# A nanobody against a leucine rich repeat variant

Our starting design is a nanobody, modelled against a leucine rich repeat variant from Bifidobacterium adolescentis.

Target: MDWFTQVEALRRGGMPLADAVYSKERLVRAEAARHPDLTPRQERVLSRDPEPLVRALIAMRPGLDPDLADALSYDPDAHVLRAVAARLDLTDGQRARLARSEDAVVQSLIGRADAAAWLDGLPFAPEPAEGRKGLFR

Starting nanobody: QVQLAESGGGLVQPGGSLRLSCSASGGFSSFIIAGWYRQAPGKQRELVASIVLDDDEKTNYADSVKGRFTISRDNVEKRVYLEMNNLKPEDTAVYYCNAESIMSRYWGQGTQVTVSS

Here is the predicted structure of the unmutated complex.
Amino acid sequence: MDWFTQVEALRRGGMPLADAVYSKERLVRAEAARHPDLTPRQERVLSRDPEPLVRALIAMRPGLDPDLADALSYDPDAHVLRAVAARLDLTDGQRARLARSEDAVVQSLIGRADAAAWLDGLPFAPEPAEGRKGLFR
Amino acid sequence: QVQLAESGGGLVQPGGSLRLSCSASGGFSSFIIAGWYRQAPGKQRELVASIVLDDDEKTNYADSVKGRFTISRDNVEKRVYLEMNNLKPEDTAVYYCNAESIMSRYWGQGTQVTVSS
Repeated sequence: MDWFTQVEALRRGGMPLADAVYSKERLVRAEAARHPDLTPRQERVLSRDPEPLVRALIAMRPGLDPDLADALSYDPDAHVLRAVAARLDLTDGQRARLARSEDAVVQSLIGRADAAAWLDGLPFAPEPAEGRKGLFR
Repeated sequence: QVQLAESGGGLVQPGGSLRLSCSASGGFSSFIIAGWYRQAPGKQRELVASIVLDDDEKTNYADSVKGRFTISRDNVEKRVYLEMNNLKPEDTAVYYCNAESIMSRYWGQGTQVTVSS
């Protein structure tokens, strides 16, 4: 069953959430990460997902377990760090850590009331400007 | 704020072709998925085609349009297209562009496609 059919089934309530959490398809796991009925165990599983999109979506969840939010503040992926930086419940330690990020977007999201909306409008994987030497990124 | 705009709809004879185009205010760089849906009178809105806006650009098609329709993206023009070939009266519907960001889903206002003698 392809990823699109699974996502549509999950949105309709026709797919068990546990099946979506362990799907081979990253976009199905991403849809699970948005799901309001995730259990704390399922949040923890997806917070360690190999796909940065999935981890970023967990970082954006309202009321996320503070230990998971803290763990995600150490994430190696800039998109995940942007998702953490967009939170309005950052601790002083997390704020200081994120302020040192090499990613300027991470720094600029800290403390903004509109951070989540701004984040949703940003490229998830920005590409180099066209005409540069690289062919692929 | 994000606005999707469809173009390219119209009246065409059976067996004909059309190309639908979708533009997004600010382009598609913030989206992870784009697609085309359609709704015929008295029917539910249905997926026609989708494309994942990553390096792989995986596509998915409704069975009824496979081999006849092609979804694609153009990064230079910042548009998503639906090439529709060998059109049939059953393809008559309002076609909607859809795009999904990390957290949100957006819809265009729709464009009418009519396949009629």

Numbering runs sequentially along each chain, without an antibody scheme. The structures, and whether each change helps or hurts binding, are computed predictions that no measurement has confirmed.

The nanobody's CDR3 sets I102 against target L53, L57, D120 and F124, while its neighbours hydrogen-bond to target D120. Binder I33, V52 and L47 cover the target's W3 and F4. Salt bridges join binder D54 to target R26 and binder E100 to target R11.

Every change is in the nanobody, and each mutant is compared with its parent, the best design so far.

## S30->Y and I102->N

S30, in CDR1, rests on target G121, and I102 occupies that largely hydrophobic patch. The mutant ranks far lower, with no reliable pose. A polar amide probably suits the leucines poorly, though the tyrosine may share the blame.

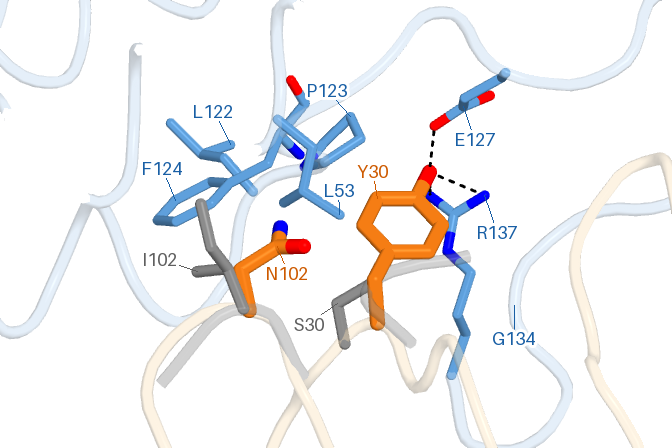
I102->N and S30->Y near target L53, P123 and F124, with old side chains gray, new ones orange and target residues blue. Here and below, any dashes link polar atoms that lie close in one sampled model; a bond that most other predictions lack is treated as absent in the text.

## K58->S and I102->M

K58, in CDR2, only grazes target W3 and E25, and I102 is again changed. The pair is a predicted gain and becomes the parent. S58 remains peripheral, while M102 lies against target A56, L57, M60 and F124 and adds a backbone hydrogen bond to D120. A flexible hydrophobe plausibly fits here, but we cannot separate the two changes.

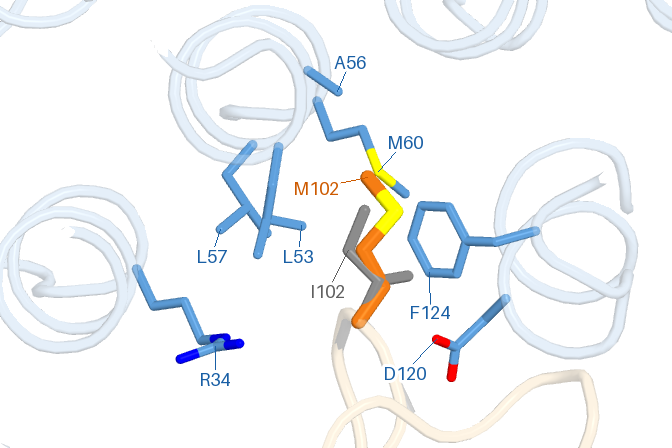
I102->M among target A56, L57, M60 and F124.

## D55->R and M102->I

D55, in CDR2, has no steady partner, and M102 fills the patch just described. This mutant ranks higher, so we carry both changes forward. R55 forms a salt bridge with target E51 and lies along R26 despite their like charges. I102 regains target L53 and keeps both backbone hydrogen bonds. The new bridge is a plausible, unproven cause.

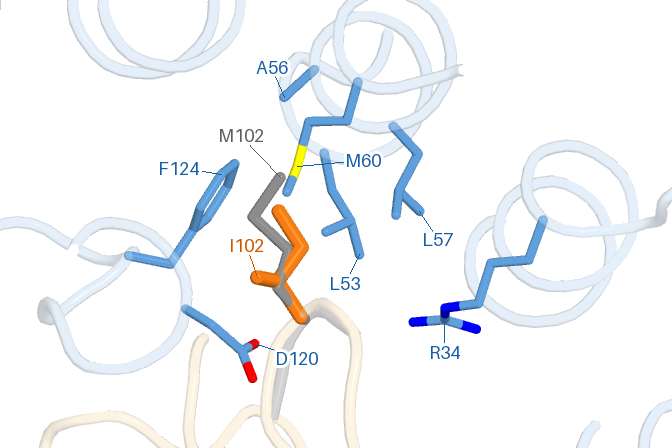
M102->I among target L53, L57, M60 and F124.

## M103->K

M103, in CDR3, leans on target M60, with its backbone bonded to D120. We get a large predicted loss. Lysine keeps those contacts but forms no salt bridge, so it probably brings an uncompensated charge onto a nonpolar surface.

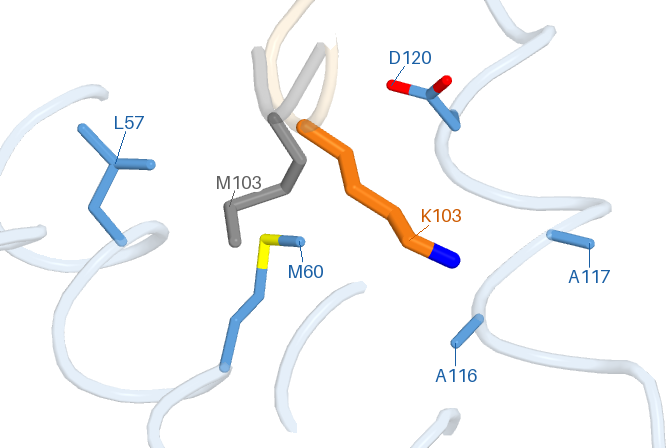
M103->K beside target M60, A116 and D120.

## S30->R and R55->D

S30 touches target G121, and R55 pairs with target E51. The mutant is expected to be a weaker binder. R30 still meets G121, but D55 merely brushes target K133 and G134. Losing the bridge is the likely cost, although R30 could contribute.

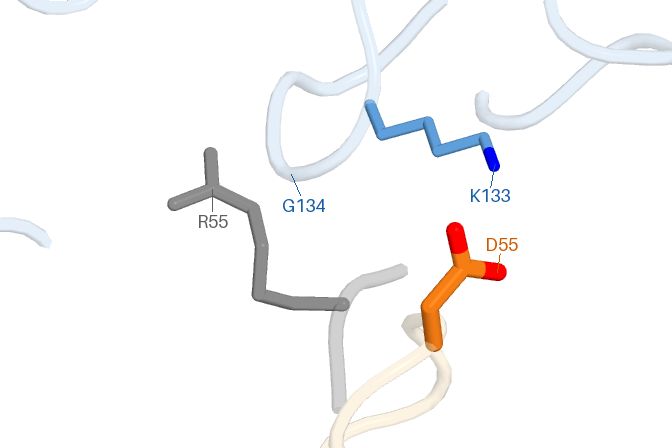
R55->D near target K133 and G134, with the old binder laid onto the new pose.

## S29->V and R105->L

S29, in CDR1, skims target P123 and F124, while R105, in CDR3, lies against target R11. Together the changes rank far lower. Neither new side chain finds much to touch, and binder I32 loses target F124. Leucine may be ill suited to the charged surroundings of R11, though valine could also matter.

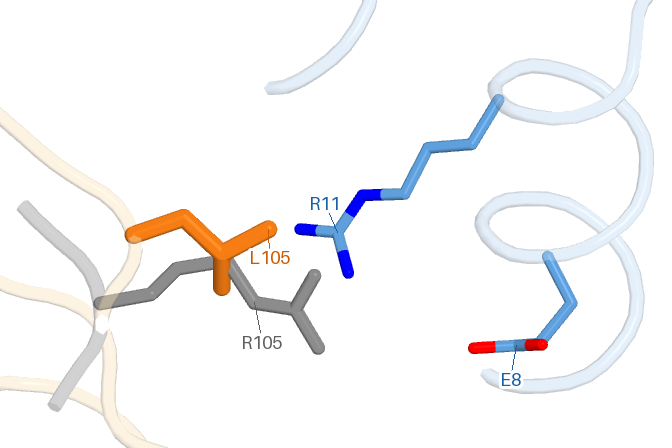
R105->L near target E8 and R11.

## S29->T

Here S29, at the fringe of target P123 and F124, changes alone. The ranking is essentially unchanged, and we keep the parent. Threonine makes the same faint contacts, so its extra methyl apparently adds little.

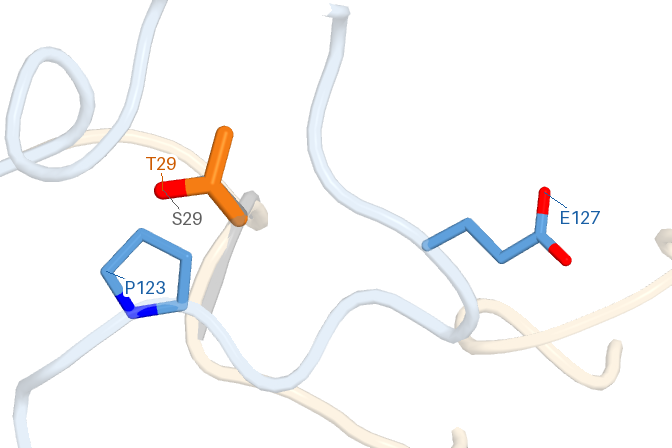
S29->T near target P123 and E127.

## I102->Y

I102 sits against target L53, L57, M60, D120 and F124. The result is a predicted loss. Tyrosine keeps those partners and adds target L119, but binder I32 comes away from F124. The rigid ring may crowd its neighbours, a reminder that touching more need not mean fitting better.

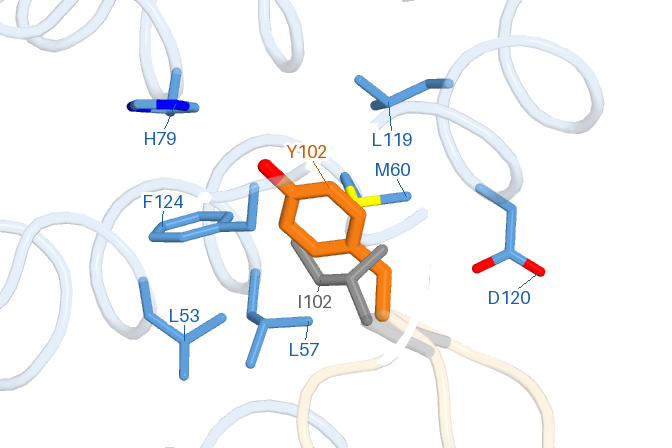
I102->Y among target L53, L57, M60, L119 and F124.

## S30->R and S104->G

S30 rests on target G121, and S104, in CDR3, hydrogen-bonds to target D120. The mutant ranks about level, so the parent stays. G104 gives up that bond, while R30 gains a salt bridge to D120 and a hydrogen bond to its backbone. The effects may cancel.

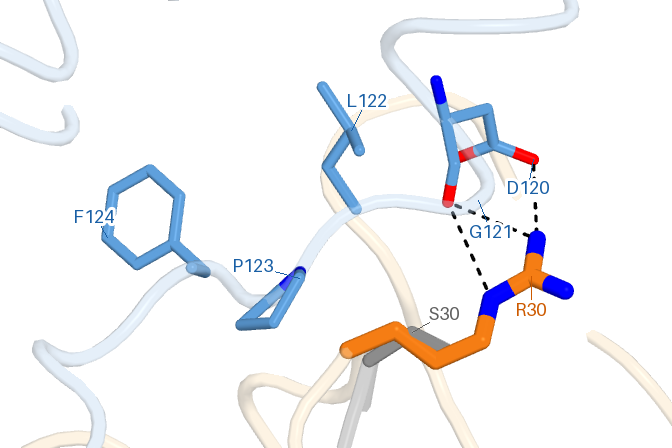
S30->R beside target D120, G121 and L122.

## D54->F and E100->Y

D54, in CDR2, and E100, in CDR3, pair with target R26 and R11 respectively. A large predicted loss follows, and no convincing pose emerges. Removing both acids probably leaves those arginines without partners, though we cannot say which matters more.

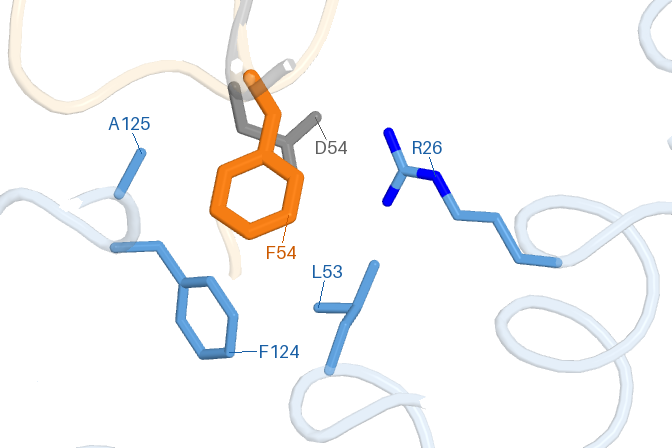
D54->F near target R26, L53 and F124, with the mutant laid onto the parent's pose.

## E100->D and S104->H

E100 bridges to target R11, and S104 bonds to target D120. This mutant is expected to be a much weaker binder. Yet D100 and H104 retain both interactions, so the contacts do not explain the drop.

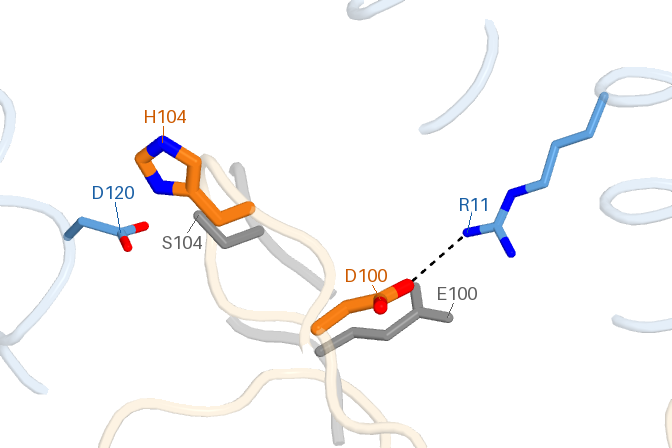
E100->D and S104->H with target R11 and D120.

## V52->T and D54->V

V52, in CDR2, touches target W3, and D54 pairs with target R26. The mutant ranks far lower, and its placement is uncertain. Both mutants lacking D54 lose their pose, which suggests that the acid matters, but each carries a second change.

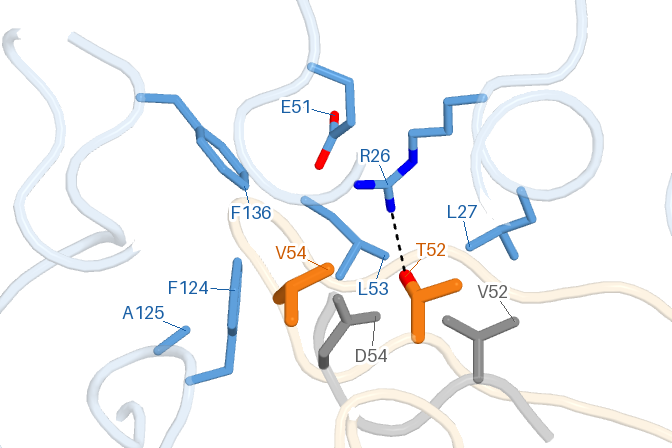
V52->T and D54->V near target R26, L27 and L53.

## Y106->W

Y106, in CDR3, hardly reaches target D120. No real difference is predicted, and the parent stands. Tryptophan is just as detached, so the larger ring seems to find nothing to cover.

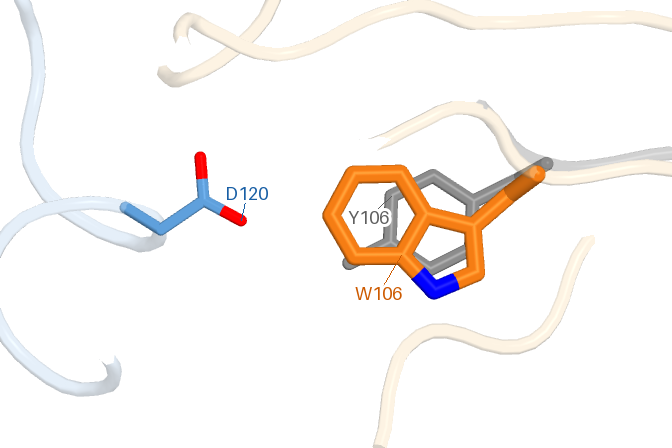
Y106->W near target D120.

## S30->L

S30, resting on target G121, now changes alone. The mutant ranks lower, even though leucine also reaches target L122. Perhaps this site prefers a polar group that can engage nearby D120.

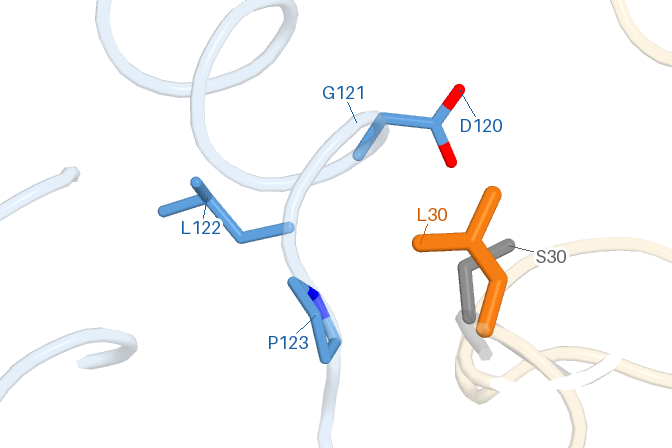
S30->L beside target D120, G121 and L122.

## I33->R and S50->L

I33, in CDR1, covers target W3 and L27, while S50, in CDR2, just grazes W3. The predicted loss is large. L50 settles against target W3 and F4, but R33 loses L27 and approaches target R11. Charge repulsion is a likely cause, though leucine could also crowd the site.

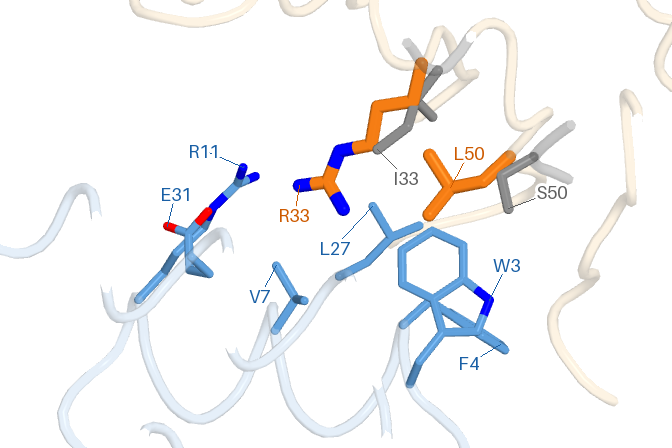
I33->R and S50->L near target W3, F4, R11 and L27.

## I32->Y

I32, in CDR1, contacts target L53 and F124. This mutant is expected to be a stronger binder, and we keep it. Tyrosine retains both partners, adds target L27 and hydrogen-bonds to R34, while binder S29 and S30 gain hydrogen bonds to the target's backbone. A ring with a polar tip seems well matched to a hydrophobic patch bordered by arginine.

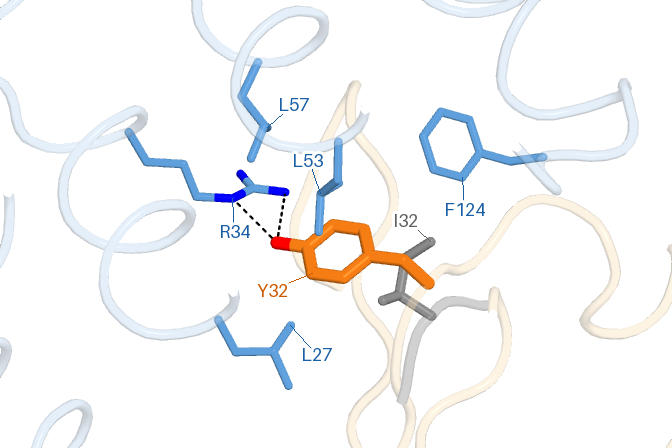
I32->Y among target L27, R34, L53 and F124.

## What the predictions favor

That last mutant is the best overall, ranking far higher than the start, with a confidently modelled interface. It carries I32->Y, D55->R and K58->S, with isoleucine restored at 102.

Final nanobody: QVQLAESGGGLVQPGGSLRLSCSASGGFSSFYIAGWYRQAPGKQRELVASIVLDRDESTNYADSVKGRFTISRDNVEKRVYLEMNNLKPEDTAVYYCNAESIMSRYWGQGTQVTVSS

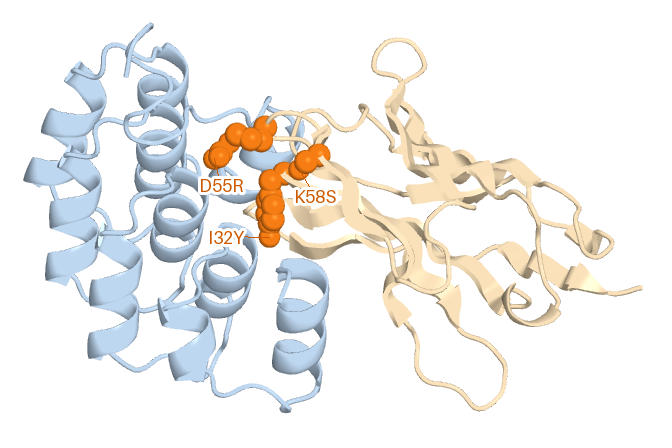
The final complex, with the target pale blue, the binder pale orange and side chains that differ from the start as orange spheres.

The predictions favor hydrophobic cover for the target's L53, L57, M60 and F124: isoleucine or methionine at binder 102, methionine at 103 and tyrosine at 32. Binder I33 and L47 do the same for target W3 and F4.

Around these patches they favor complementary charges, with binder D54 facing target R26, E100 facing R11 and R55 facing E51, although none was changed alone. Small polar side chains at binder 30 and 101 supply hydrogen bonds to target D120.

They disfavor tyrosine at binder 102, lysine at 103 and leucine at 30. Paired changes also caution against asparagine at 102, arginine at 33, leucine at 105 and replacing either bridging acid. Conservative enlargements at 29 and 106 offer no predicted gain.